# Binding a helical surface of a Bacteroidota helix-turn-helix protein

The site on this helix-turn-helix protein from Bacteroidota poses a mixed chemical problem. Its helices display aliphatic, aromatic and sulfur-containing side chains close to charged ones, so a binder has to cover nonpolar surface while leaving each charge with water or a partner.

The target sequence: MNTFGQKLKSGRDAKGFSQAELARRISSHHSIIGKYERDEVKPTIDVVKKLADVLETTVGYLLGETEDRELLKDPSMMKRLNDIAKFPEQDKVCILYALDAMINNVKLKAI

The starting minibinder, 85 residues long: SAEREKRLKFIGAIVGLGLDLFDAIIKNTKHKKLLAKYKKKFLAAAQKLSEEFLADPEPDAPMVFAKKVAAAFKKQVTKFEKEAQ

All structures and effects on binding here are computed predictions, not measurements.

The binder meets the target with helices 1 and 3. Each mutant is compared with the parent sequence, meaning the best design so far, and only an improvement replaces that parent.

## Contacts along helices 1 and 3

As a result of M63Q+A66V, predicted affinity falls. In the parent, binder M63 lies against target C94 and Y97, and binder A66 also touches that cysteine. The mutant cannot be placed reliably on the target. Glutamine adds polarity and valine adds bulk, and either could be responsible.

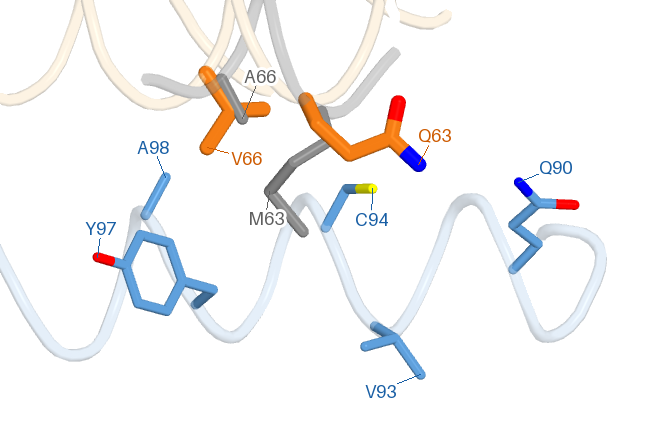
M63Q+A66V near target C94 and Y97, with old side chains gray, new ones orange and target residues blue. Only one of the repeated predictions is pictured each time, with dashes for its possible hydrogen bonds; the text goes by what most predictions agree on, which may be fewer bonds.

For K9R+D20E, computed binding is about level with the parent sequence. Binder R9 rests on target F87, as the lysine does. Binder E20 keeps the aspartate's contact with target M77 and salt bridge to target R80. It adds a hydrogen bond to target S76 but approaches the negative target D74, effects that may cancel.

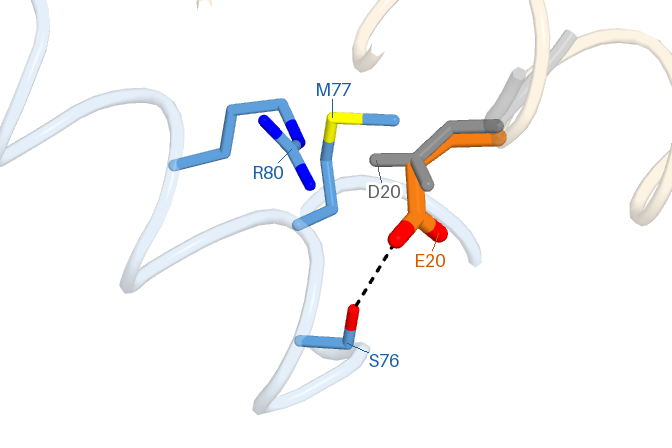
D20E beside target S76, M77 and R80.

The model says L17S leaves the interface about as strong as before. Binder L17 nestles against target R80, I84 and L99, whereas serine only grazes these and M102. New contacts, from binder I14 to target A98 and binder F73 to target N105, may compensate.

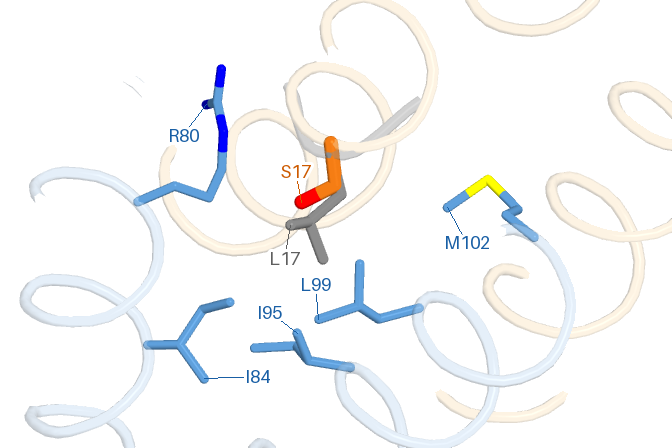
L17S among target R80, I84, L99 and M102.

The L17N+E81D mutant is expected to bind less tightly than the parent, and its placement is uncertain. Asparagine puts an amide where leucine meets nonpolar surface, while aspartate shortens the side chain that forms a salt bridge to target K109. Their effects cannot be separated.

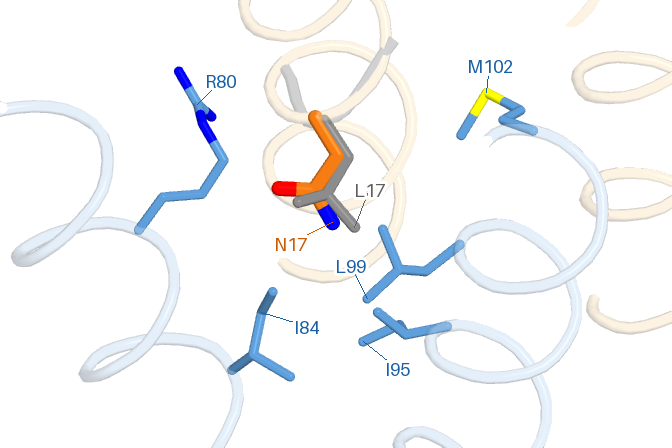
L17N overlaid on the parent's pose, near target R80, I84 and L99.

Set against the parent sequence, L17Y roughly matches it in predicted binding. Tyrosine keeps target R80 and L99 and trades I84 for M77, while binder I14 gains target A98. The position apparently has room for a ring without profiting from it.

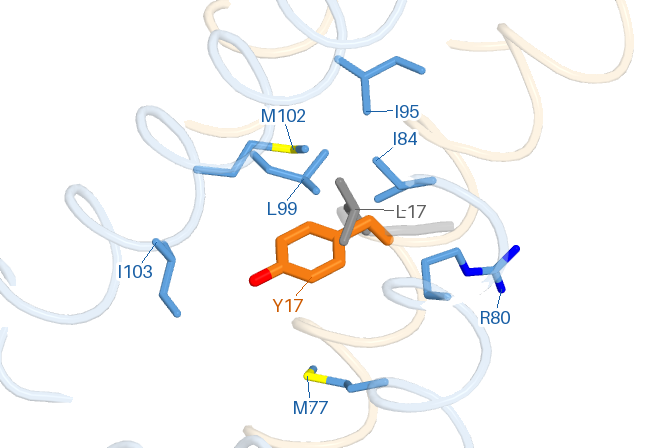
L17Y with target M77, R80, I84 and L99.

## Around target E70 and the target's C-terminal end

With K27R, predicted affinity is essentially neither gained nor lost. Binder K27 forms a salt bridge with target E70, and arginine pairs with target D74 instead, plausibly an even exchange. Binder I25 also picks up target I111.

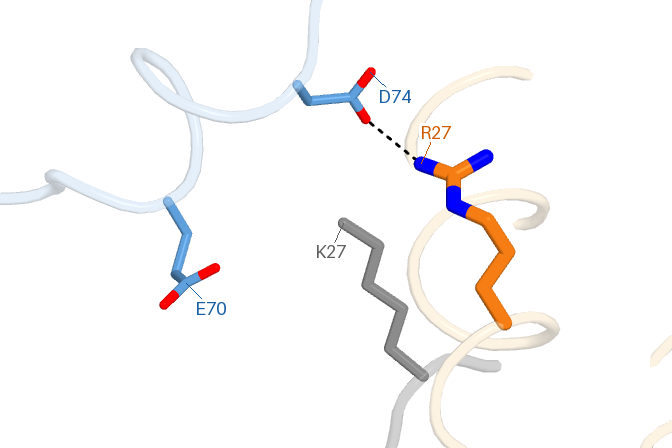
K27R with target E70 and D74.

For M63Q+F73S, the computed result is a large loss of binding, with no dependable structure of the complex. The parent's M63 covers target C94 and Y97, and its F73 covers target M102 and V106. Making both polar probably sacrifices hydrophobic packing, though the share of each is unknown.

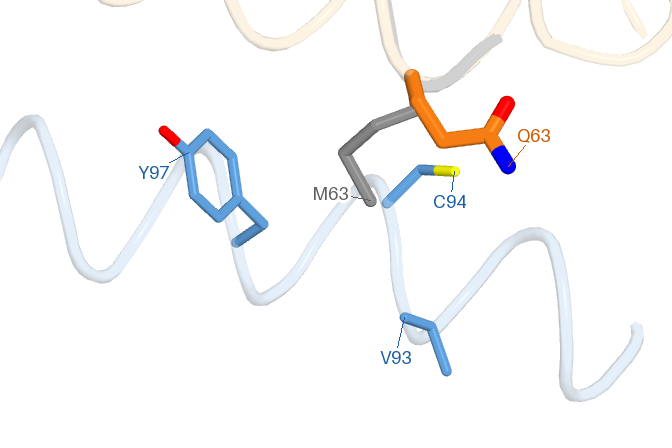
M63Q overlaid on the parent's pose, near target V93, C94 and Y97.

According to the model, E81K leaves binding much as it is. Reversing the charge removes the salt bridge to target K109, but the lysine hydrogen-bonds to the backbone of target N105 and K109 and leans on target I111. That ion pair therefore seems replaceable.

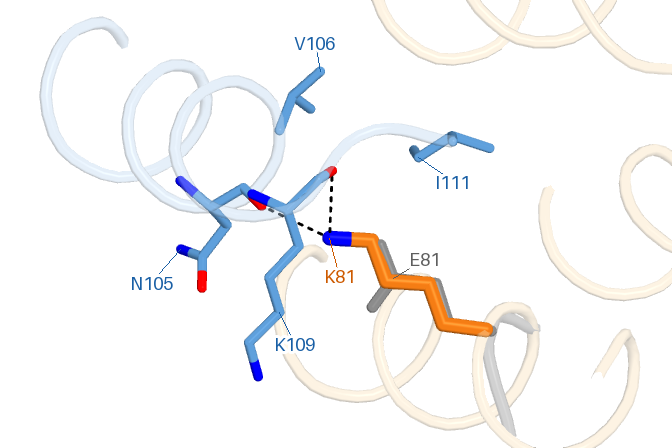
E81K near target N105, K109 and I111, with the old binder overlaid on the new pose.

The F73L mutant is predicted to bind far less tightly than the parent. The ring that sits on target M102 and V106 is gone, and no reliable bound arrangement emerges. Since leucine is also hydrophobic, the ring's size or flat shape probably matters.

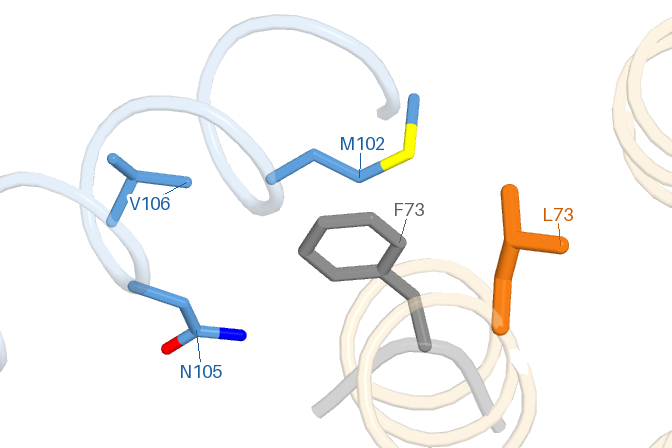
F73L beside target M102, N105 and V106.

In the computed ranking, I25L stands about level with the parent sequence. Both isomers touch target V106, so the position of the branch appears to matter little.

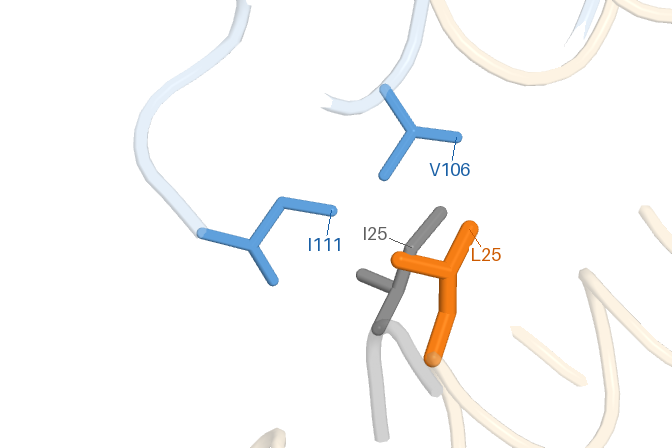
I25L near target V106 and I111.

As a result of I25M, predicted affinity rises, and this mutant becomes the parent sequence. Methionine still contacts target V106, and binder I14 gains target A98. A longer, flexible side chain may fit more easily, but the contacts do not settle this, since the same I14 contact appears in neutral mutants.

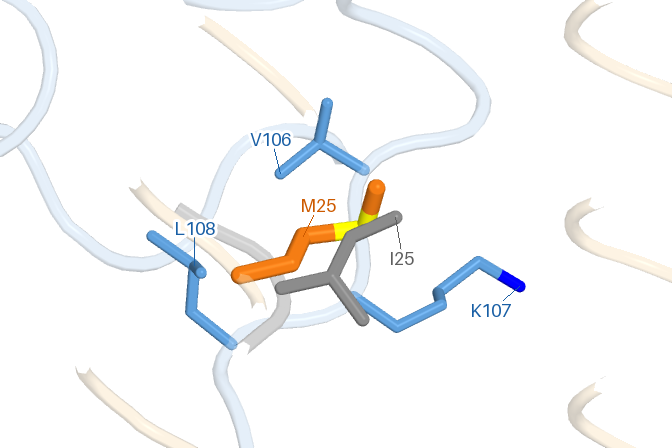
I25M near target V106, K107 and L108.

## The middle of helix 1

For L17S, now alongside M25, the result is a large loss of predicted binding. Leucine's packing against target R80, I84 and L99 is given up, and the mutant has no trustworthy placement. The same mutation is neutral alongside I25, so its cost seems to depend on the rest of the binder, in a way the contacts do not explain.

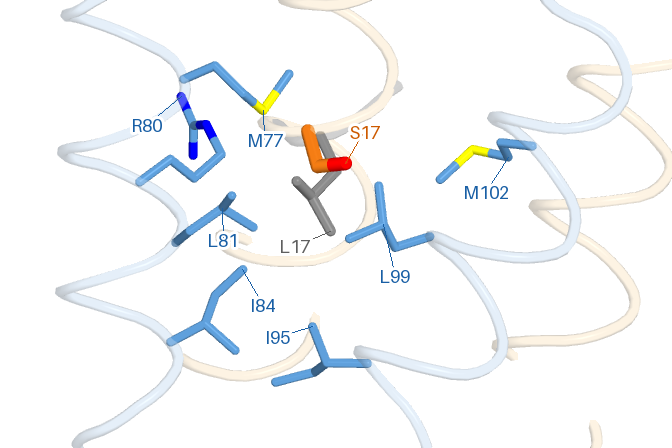
L17S overlaid on the parent's pose, near target R80, I84 and L99.

The model says L21I+A24W strengthens the interface, and both mutations join M25 in the parent sequence. Binder L21 reaches target L71, M77, M102, I103 and V106, of which isoleucine keeps L71 and M77. Binder A24 only brushes target L71 and L108, whereas tryptophan spreads over target E70, L71, D74 and V106. Elsewhere, binder M63 gains target V93 and binder I14 loses target A98. The broad indole plausibly covers surface that alanine leaves open, but neither mutation is tested alone.

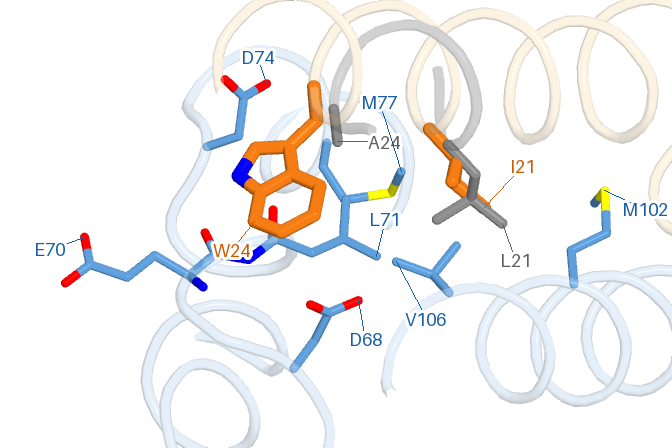
L21I+A24W among target E70, L71, D74, M77 and V106.

## The face of helix 3

On this parent, the F73L mutant is expected to bind far less tightly. Phenylalanine here contacts target M102 and N105, while leucine retains only M102. Binder I21 also reaches that methionine, without rescuing the mutant. A large loss in both backgrounds suggests that this surface needs the reach of the ring.

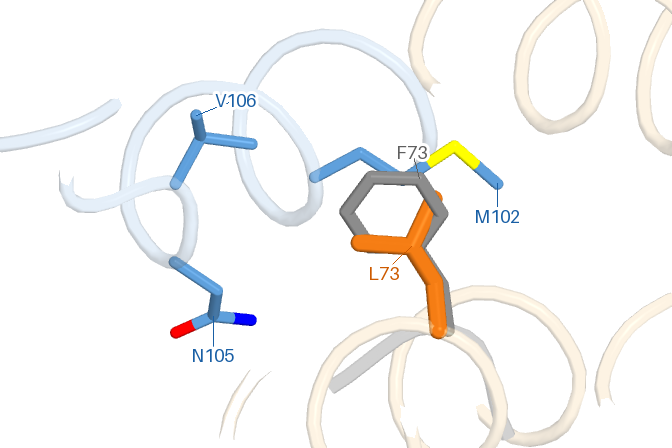
F73L with target M102, N105 and V106.

Compared with the parent sequence, K74L underperforms in predicted binding. Leucine touches target N105 just as lysine does, but binder F73 loses its contact with that asparagine. Lysine's flexible chain and polar tip may suit the neighboring amide better.

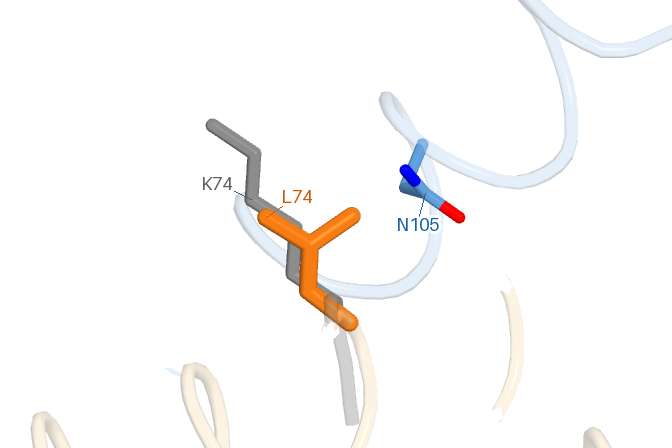
K74L beside target N105.

With A66R, predicted affinity drops sharply, and the complex cannot be modelled with confidence. Alanine's methyl group sits against target C94, where a long, charged side chain probably finds too little room. The earlier loss with M63Q+A66V is consistent with this reading.

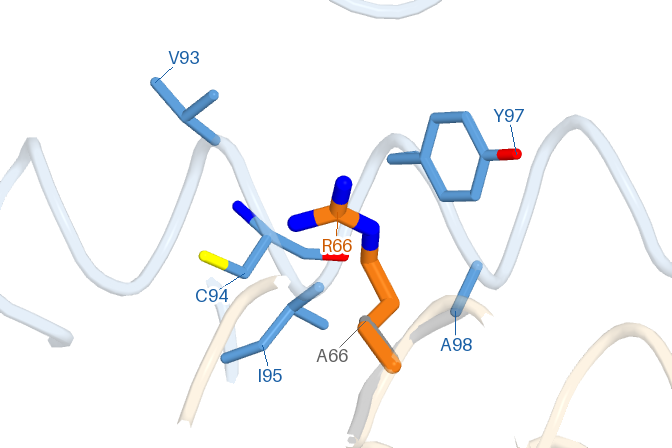
A66R overlaid on the parent's pose, near target C94, Y97 and A98.

## Helix 1 opposite target R80

For L17S, now alongside I21, W24 and M25, computed binding shows a gain over the parent, and the mutation is kept. Leucine contacts target M77, R80, I84 and L99, and serine keeps only R80. Meanwhile binder I14 gains target A98, binder I21 gains target M102, and binder M63 loses target V93. A smaller residue may let this version of helix 1 settle differently, though that cannot be a general benefit, given the neutral and strongly unfavorable results in earlier parents.

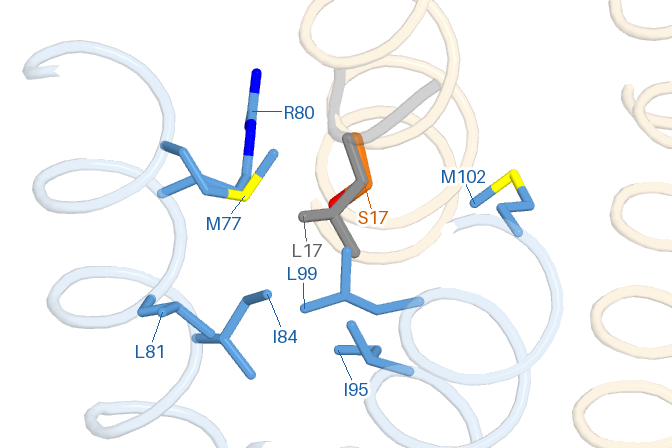
L17S among target M77, R80, I84, L99 and M102.

## The interface as a whole

The best design overall carries L17S+L21I+A24W+I25M. Its predicted binding is far better than that of the start, and its interface is modelled with confidence.

The final sequence: SAEREKRLKFIGAIVGSGLDIFDWMIKNTKHKKLLAKYKKKFLAAAQKLSEEFLADPEPDAPMVFAKKVAAAFKKQVTKFEKEAQ

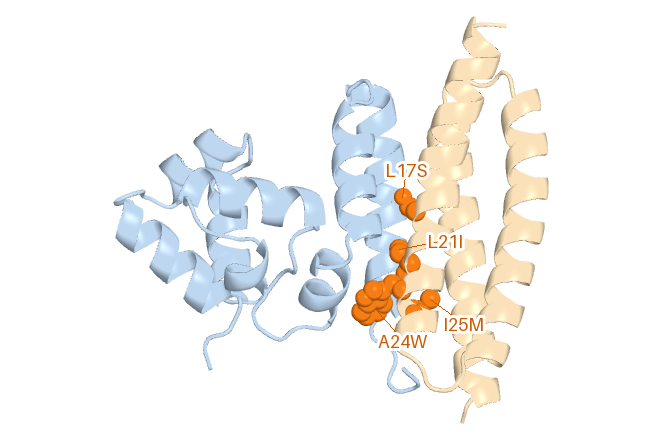
The final complex, with the target pale blue, the binder pale orange and the side chains that differ from the start as orange spheres.

The predictions favor a largely hydrophobic face with charged partners alongside. On helix 1, binder F10, A13 and I14 together cover target F87, C94, I95 and A98, although none is varied here. Target R80 takes a backbone hydrogen bond from binder G16 and a salt bridge from binder D20, and target D74 pairs with binder K27. Charge-preserving swaps at binder positions 9, 20 and 27 are tolerated, as is charge reversal at 81.

Toward target L71, M77 and V106, the predictions favor methionine at binder position 25, with isoleucine at 21 and tryptophan at 24 taken as a pair. Serine at 17 is favored only in that company, so this position should be rechecked whenever its neighbors change.

On helix 3, they favor the aromatic F73 against target M102, lysine at 74 beside target N105, a small residue at 66 against target C94 and, less certainly, methionine at 63. The changes to avoid are leucine at 73 or 74, arginine at 66, and the combinations M63Q+A66V, M63Q+F73S and L17N+E81D.